Q: What surface of the target does this binder cover?

A: The target is the quinol monooxygenase YgiN from Lachnospiraceae, and the binder is a nanobody. It covers a patch where helices lie beside a strand and a loop, with hydrophobic side chains interspersed with glutamates. Every structure here is a prediction, and every verdict on binding is inferred from those structures, with nothing measured.

Q: Here are the two chains.

Target: MLKVVAKLTVKKDKIEEFKKTAEELIKKSNAEEQNIFYTLNQSVEDEQKFAFIECWKDSDALKAHEASEHFTKIFPMLGELAEISAPVELYNEVEY

Starting nanobody: QVQLVESGGGLVQPGGSLRLSCAASGFSTSFDDFKTMGWFRQAPGQGLEAVAAIISSGSMTYYADSVKGRFTISRDNSKNTLYLQMNSLRAEDTAVYYCAADLNYYFFSDDDFTYWGQGTLVTVSS

Co-folded model of the target and the binder:
Amino acid sequence: MLKVVAKLTVKKDKIEEFKKTAEELIKKSNAEEQNIFYTLNQSVEDEQKFAFIECWKDSDALKAHEASEHFTKIFPMLGELAEISAPVELYNEVEY
Amino acid sequence: QVQLVESGGGLVQPGGSLRLSCAASGFSTSFDDFKTMGWFRQAPGQGLEAVAAIISSGSMTYYADSVKGRFTISRDNSKNTLYLQMNSLRAEDTAVYYCAADLNYYFFSDDDFTYWGQGTLVTVSS
Repeated sequence: MLKVVAKLTVKKDKIEEFKKTAEELIKKSNAEEQNIFYTLNQSVEDEQKFAFIECWKDSDALKAHEASEHFTKIFPMLGELAEISAPVELYNEVEY
Repeated sequence: QVQLVESGGGLVQPGGSLRLSCAASGFSTSFDDFKTMGWFRQAPGQGLEAVAAIISSGSMTYYADSVKGRFTISRDNSKNTLYLQMNSLRAEDTAVYYCAADLNYYFFSDDDFTYWGQGTLVTVSS
């Protein structure tokens, strides 16, 4: 299980547009066979700070996501509204 | 084979400006195949730091907090070139600057970039 944290800062006047633009990406990403979950999350402390928090079966699943029609169409559109806040982080789940 | 060649480094006084260029060659079809390009830097005794990154469309960017408002990343797909405009330079910006490129959109970590230049030295000193 591969976890992804992608942090963005959304332009102050573009928050609602960003949420709307991301809706198809969220729905279609959750529908990918090898996706476990795909969420967009807003910071409780700063309304402009968002994070995609994702779980994939493995790195091949993530690569397939990056090549998907919904990702390649929508991710550049999000760039009109936001910028990346930090390098993307990848985690392997620790099993207990 | 893909080659990335940086230029534009040098000695500059604090408050000065430099423009780094990264010329890409050796790819078979399009500069657009580099879905992500970026600049990394390494100061003496430090690890690599991601400075700025940009996707192929130019719409999505990343800047390290230490350079926001001073540095501007851009790419010119017609010239197969990535740029870093560095304004209001500070002593702490002294580093070797590396151009990097990857075929995926998703990663701005140094572990995820496939293609690397050899670096250009920027020295900010009075």

How do they meet?

A: Numbering runs sequentially along each chain, without an antibody scheme. The nanobody's CDR2 loop lies mainly along the target's stretch from Phe75 to Pro87, while CDR3 reaches the helical surface around target Glu66 and Phe71. Each step makes one swap in the nanobody and is compared with the baseline, the best design up to that point.

Q: What happens with p.Thr61Ile?

A: Binder Thr61, in CDR2, forms a backbone-to-backbone hydrogen bond with target Ile84. By the model, the variant is less likely to bind, so threonine stays. No reliable pose emerges. Isoleucine has the same backbone groups, so that bond alone does not explain the result.

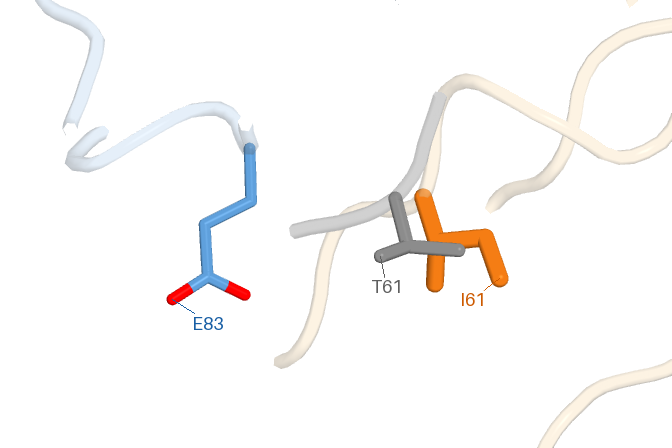
The p.Thr61Ile swap near target Glu83, with the old side chain gray, the new one orange and the target's residues blue. Here and below, any dashes link polar atoms that lie close in one sampled model; the text counts only contacts that most of the models share.

Q: And p.Tyr62Ala, next door?

A: This CDR2 tyrosine rests against target Ile84, Ser85, Ala86 and Pro87. Alanine makes binding less likely in the model, which cannot place the variant with confidence. A methyl group probably covers too little of the surface that the ring spans.

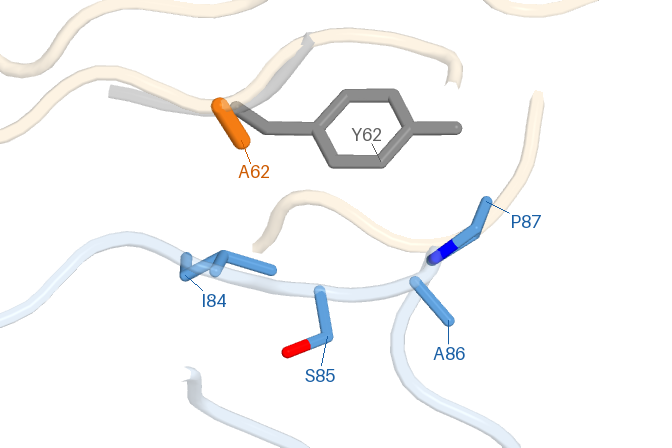
The p.Tyr62Ala variant laid onto the baseline pose, beside target Ile84 to Pro87.

Q: What about another ring there, p.Tyr62His?

A: It replaces the same tyrosine over target Ile84 to Pro87. This variant is also predicted to be less likely to bind, and its pose is uncertain. Histidine is smaller and more polar, and may be a poor substitute on this mostly nonpolar stretch.

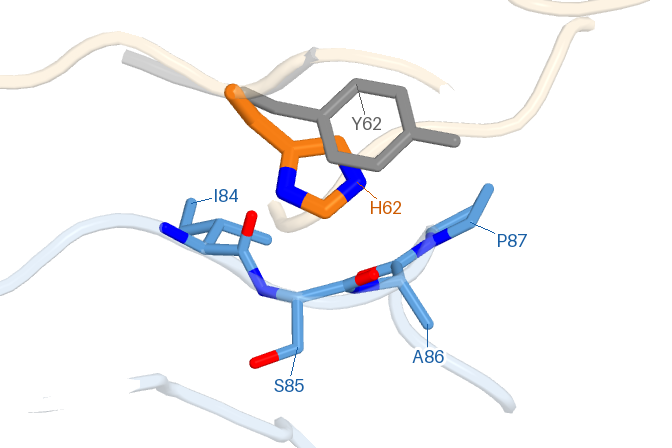
The p.Tyr62His variant laid onto the baseline pose, with target Ile84 to Pro87.

Q: What does p.Phe107Arg do in CDR3?

A: Binder Phe107 only grazes target Val88. The model rates the arginine version less likely to bind and finds no convincing placement for it. So slight a contact hardly explains the loss, though the ring might help shape the loop.

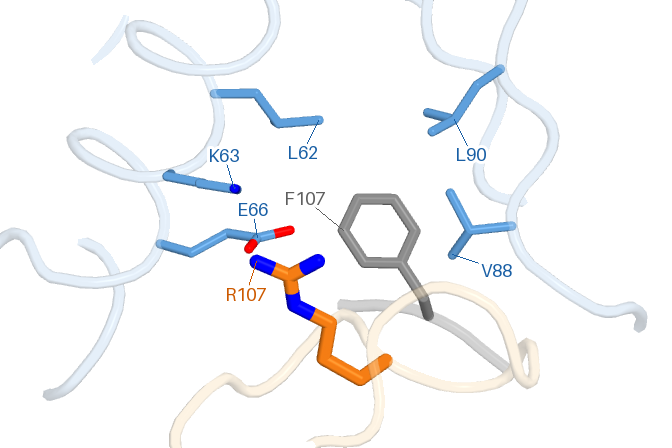
The p.Phe107Arg swap among target Leu62, Lys63, Glu66, Val88 and Leu90.

Q: How does p.Tyr62Arg fare?

A: Once more the swap removes the ring lying along target Ile84 to Pro87. Binding is less likely by the model, and the starting design remains the baseline. There is no dependable pose, but a flexible, charged chain presumably cannot reproduce tyrosine's broad, flat packing.

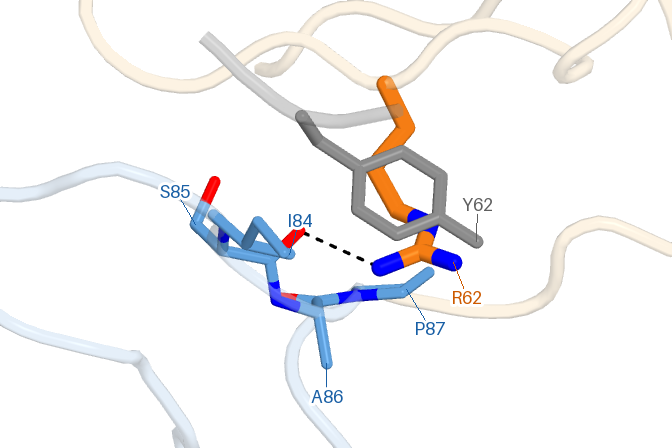
The p.Tyr62Arg swap beside target Ile84, Ser85, Ala86 and Pro87.

Q: What comes of p.Phe108Arg?

A: Phe108, in the binder's CDR3, brushes target Pro87 and Val88. The variant is more likely to bind, by the model, and becomes the baseline. Arg108 packs against target Val88 and Leu90, while binder Asn104 loses its packing on target Glu66. Arginine's long hydrocarbon stem may reach these hydrophobic residues while leaving its charged tip in water.

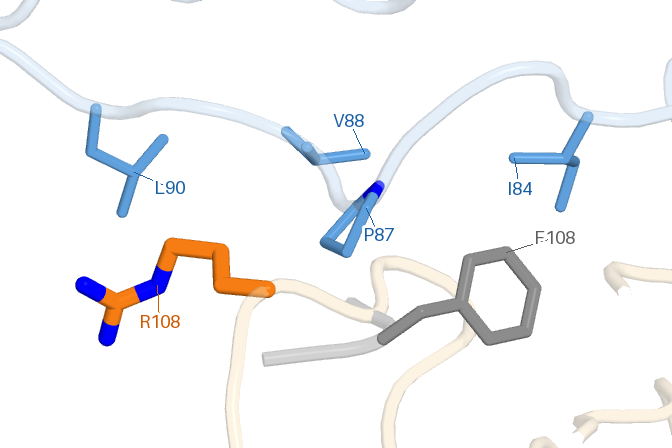
The p.Phe108Arg swap with target Ile84, Pro87, Val88 and Leu90.

Q: With Arg108 carried forward, what about p.Asn104Ser?

A: Asn104 in CDR3 now scarcely reaches target Glu66. The model judges the serine variant more likely to bind, so this swap joins the baseline. Ser104 makes a hydrogen bond to that glutamate, suggesting that its short side chain puts a donor at a better distance.

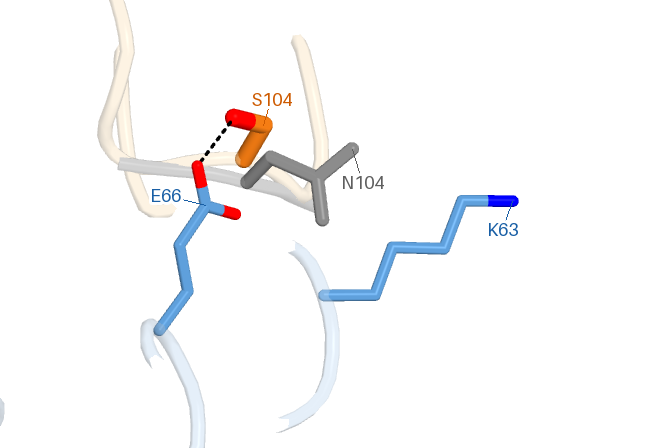
The p.Asn104Ser swap near target Lys63 and Glu66.

Q: And the neighbouring swap, p.Tyr105Ser?

A: Binder Tyr105 leans on target Phe71 and Phe75. The variant is about as likely to bind, by the model, and the baseline keeps tyrosine. Ser105 still touches Phe71, and its backbone hydrogen-bonds to target Glu66, while binder Ile55 shifts from target Pro76 to Ile84. The new bond may offset the lost aromatic packing.

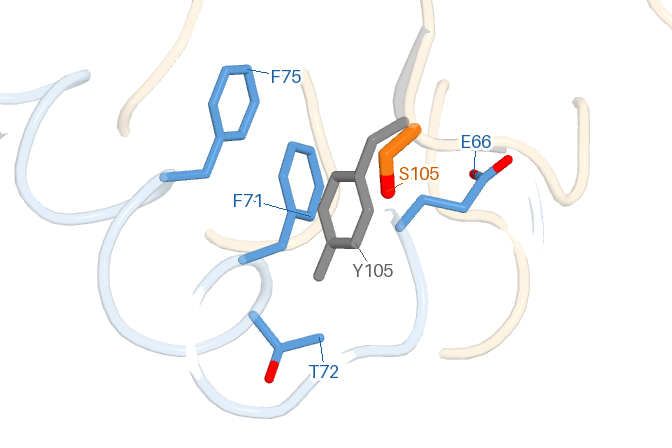
The p.Tyr105Ser swap with target Glu66, Phe71, Thr72 and Phe75.

Q: Back in CDR2, what does p.Met60Thr do?

A: Binder Met60 nestles among target Leu8, Phe75, Leu78, Gly79, Glu83 and Ile84. With threonine, the model finds binding far less likely. Thr60 reaches only Ile84. Binder Ser59 also loses its hydrogen bond to target Pro76 and its contact with Gly79, and binder Ile55 moves from Pro76 to Ile84. Threonine seems too short for the pocket, and its neighbours are disturbed as well.

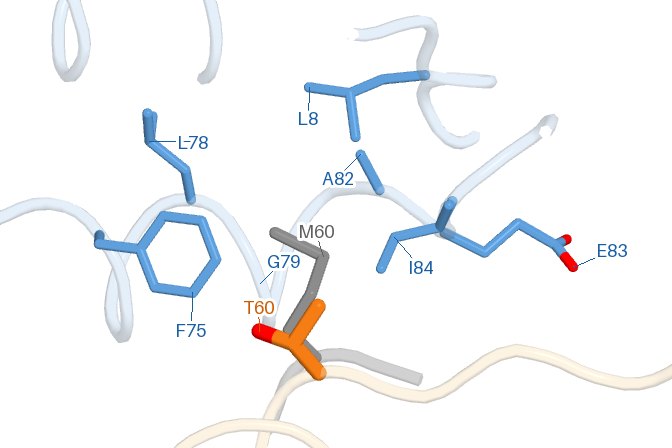
The p.Met60Thr swap amid target Leu8, Phe75, Leu78, Gly79 and Ala82 to Ile84.

Q: What about p.Arg108Trp?

A: In the current baseline, binder Arg108 lies against target Leu90. The tryptophan variant is far less likely to bind, according to the model, and has no trustworthy pose. Since phenylalanine also trails arginine, this position appears to prefer a flexible, charged side chain to an aromatic one.

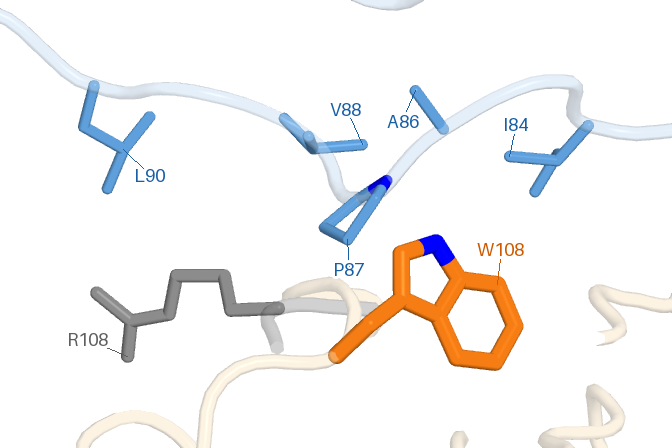
The p.Arg108Trp swap with target Ile84, Ala86, Pro87, Val88 and Leu90.

Q: How does p.Phe107Tyr compare?

A: By this step, binder Phe107 sits against target Pro87 and shares a backbone-to-backbone hydrogen bond with Val88. Adding the hydroxyl makes binding far less likely in the model. Tyr107 merely skims Val88, although binder Ser59 gains contact with target Glu80, and binder Tyr105 with target Thr72. The hydroxyl may be hard to accommodate, pulling the backbones out of their pairing.

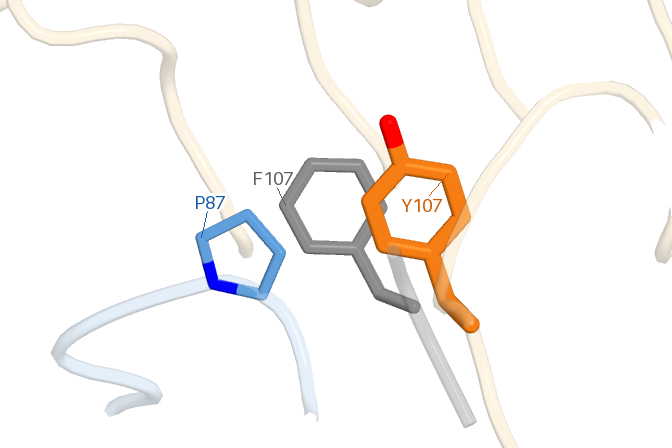
The p.Phe107Tyr swap beside target Pro87.

Q: What is the effect of p.Tyr105Ile?

A: The binder's tyrosine contacts target Phe71 and Phe75. Isoleucine leaves the design less likely to bind, by the model. Ile105 touches both rings and target Glu66, while binder Ile55 loses target Pro76. These contacts do not explain why serine is tolerated and isoleucine is not; branching close to the backbone might strain the loop.

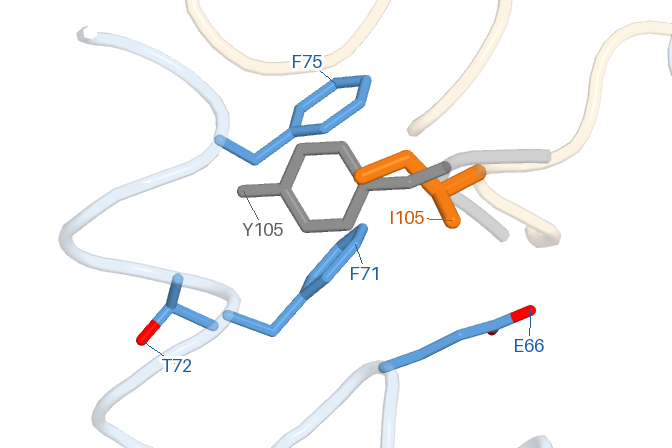
The p.Tyr105Ile swap among target Glu66, Phe71, Thr72 and Phe75.

Q: And p.Thr61Trp?

A: Binder Thr61 still pairs its backbone with that of target Ile84. The prediction is that this variant is far less likely to bind, and its placement is unresolved. Both replacements at this position are larger and more hydrophobic than threonine, so a small polar side chain may best support the pairing.

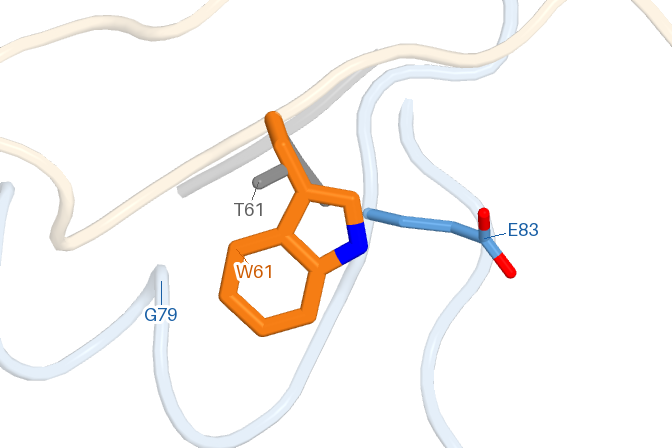
The p.Thr61Trp swap near target Gly79 and Glu83.

Q: What follows from p.Ser104Ile?

A: Binder Ser104 hydrogen-bonds to target Glu66. By the model, binding becomes far less likely. Ile104 only packs against the glutamate, which now forms a salt bridge with binder Arg108. That bridge apparently cannot make up for replacing a hydroxyl with nonpolar bulk beside a charge.

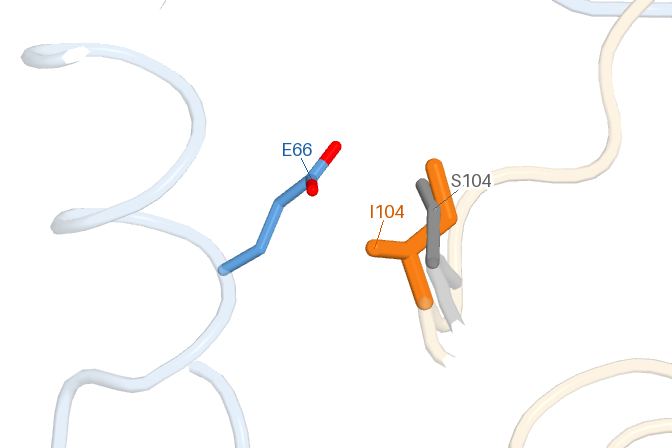
The p.Ser104Ile swap beside target Glu66.

Q: What happens with p.Ser59Phe?

A: Ser59, in CDR2, hydrogen-bonds to the backbone of target Pro76 and touches Gly79. The model ranks the variant as far less likely to bind and settles on no clear pose. Phenylalanine lacks the hydroxyl and is probably too bulky to sit so close to the helix.

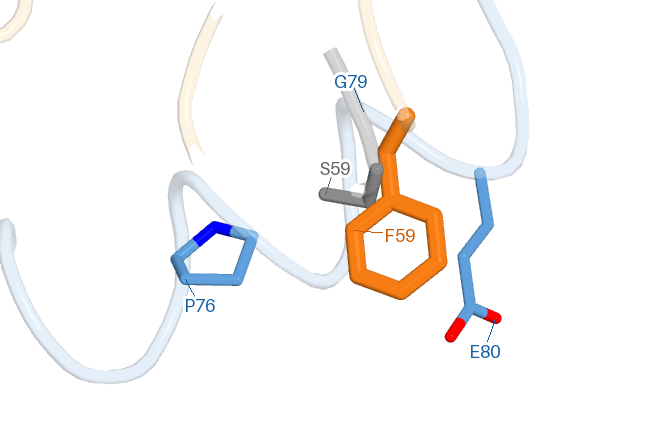
The p.Ser59Phe swap with target Pro76, Gly79 and Glu80.

Q: How about p.Ile55Asp?

A: Ile55, also in CDR2, rests on target Phe75 and Pro76. The aspartate variant is far more likely to bind, by the model, and takes over as the baseline. Asp55 keeps the Phe75 contact, and the backbone of binder Tyr105 gains a hydrogen bond to target Glu66. Aspartate's own contacts do not account for so large a gain, so it may act indirectly, through how the loops settle.

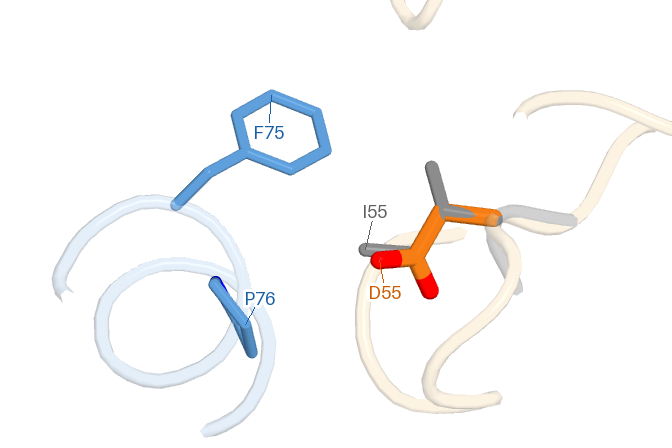
The p.Ile55Asp swap beside target Phe75 and Pro76.

Q: On that baseline, what does p.Ser104Gly do?

A: It removes the binder side chain that hydrogen-bonds to target Glu66. The model makes this design less likely to bind, so serine stays. Gly104 hardly meets the glutamate, though binder Tyr105 picks up target Thr72. Smallness alone seems insufficient, which points to the value of the hydroxyl.

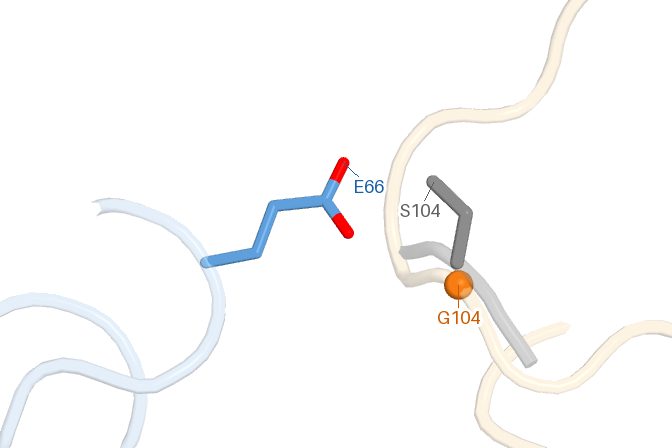
The p.Ser104Gly swap near target Glu66.

Q: And p.Met60Trp?

A: Binder Met60 occupies its pocket of target Leu8, Phe75, Leu78, Gly79, Glu83 and Ile84. With tryptophan, binding is predicted to be less likely. Yet Trp60 keeps all those partners, adds target Ala82 and hydrogen-bonds to the backbone of Phe75. The contacts leave the drop unexplained; perhaps a rigid ring fits less comfortably than flexible methionine.

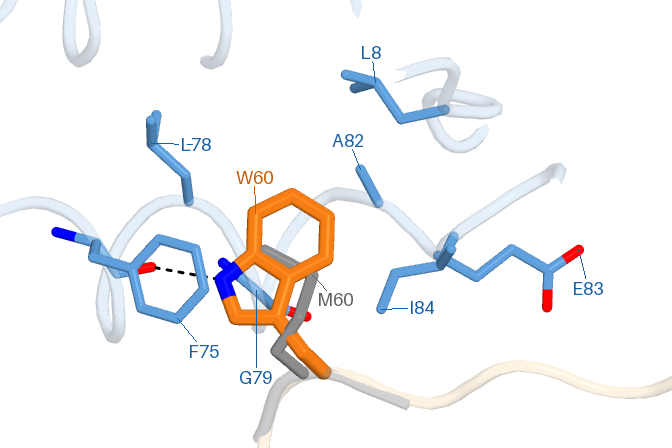
The p.Met60Trp swap amid target Leu8, Phe75, Leu78, Gly79 and Ala82 to Ile84.

Q: What about p.Ser59Gly?

A: Binder Ser59 still bonds to the backbone of target Pro76 and lies against Gly79. The glycine version is less likely to bind, in the model's estimate. Gly59 makes only glancing contact with target Gly79 and Glu80, and the missing hydrogen bond is the probable cost.

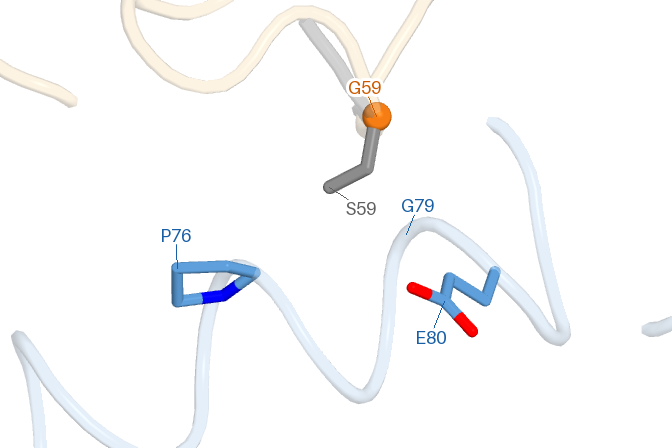
The p.Ser59Gly swap with target Pro76, Gly79 and Glu80.

Q: Which design comes out best overall?

A: The one carrying p.Ile55Asp/p.Asn104Ser/p.Phe108Arg. By the model it is far more likely to bind than the starting nanobody, and its interface is predicted with confidence.

Its sequence is: QVQLVESGGGLVQPGGSLRLSCAASGFSTSFDDFKTMGWFRQAPGQGLEAVAAIDSSGSMTYYADSVKGRFTISRDNSKNTLYLQMNSLRAEDTAVYYCAADLSYYFRSDDDFTYWGQGTLVTVSS

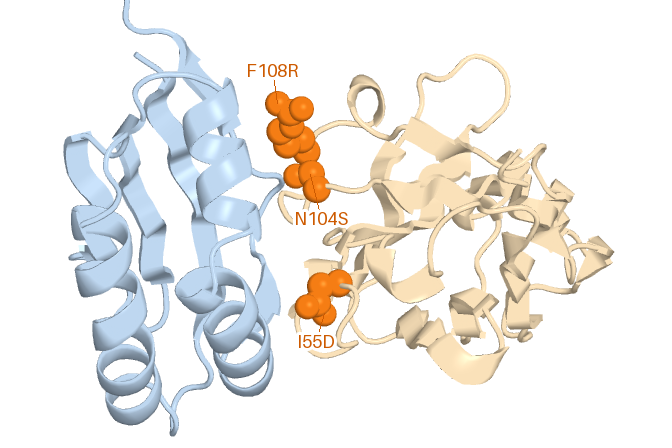
The whole final complex, with the target pale blue, the binder pale orange and the side chains that differ from the start as orange spheres.

Q: So what does this target want from a binder?

A: In CDR2, the predictions favor a long, flexible hydrophobic side chain, Met60, in the pocket by target Leu8, Phe75 and Leu78, and a broad ring, Tyr62, over target Ile84 to Pro87. The binder's small polar Ser59 and Thr61 bond to the target backbone at Pro76 and Ile84. Aspartate is strongly preferred to isoleucine at binder position 55, for reasons that remain unclear.

In CDR3, they favor a short hydrogen-bond donor, Ser104, facing target Glu66, a nonpolar ring, Phe107, against target Ile84 and Pro87 with its backbone paired to Val88, and flexible Arg108 on target Leu90. Binder position 105 accepts tyrosine or serine. Binder Tyr106 hydrogen-bonds to target Glu54 and packs among Leu62, Glu66, Phe71 and Val88, though no swap tests it.

On the binder, the predictions argue against glycine or hydrophobic bulk at 59 and 104, threonine or tryptophan at 60, larger hydrophobic residues at 61, isoleucine at 105 and aromatic rings at 108. They also discourage replacing Tyr62 or Phe107, even with another ring. What they favor is a side chain of fitting size and shape with well-placed hydrogen bonds, which is not always the one that touches the most.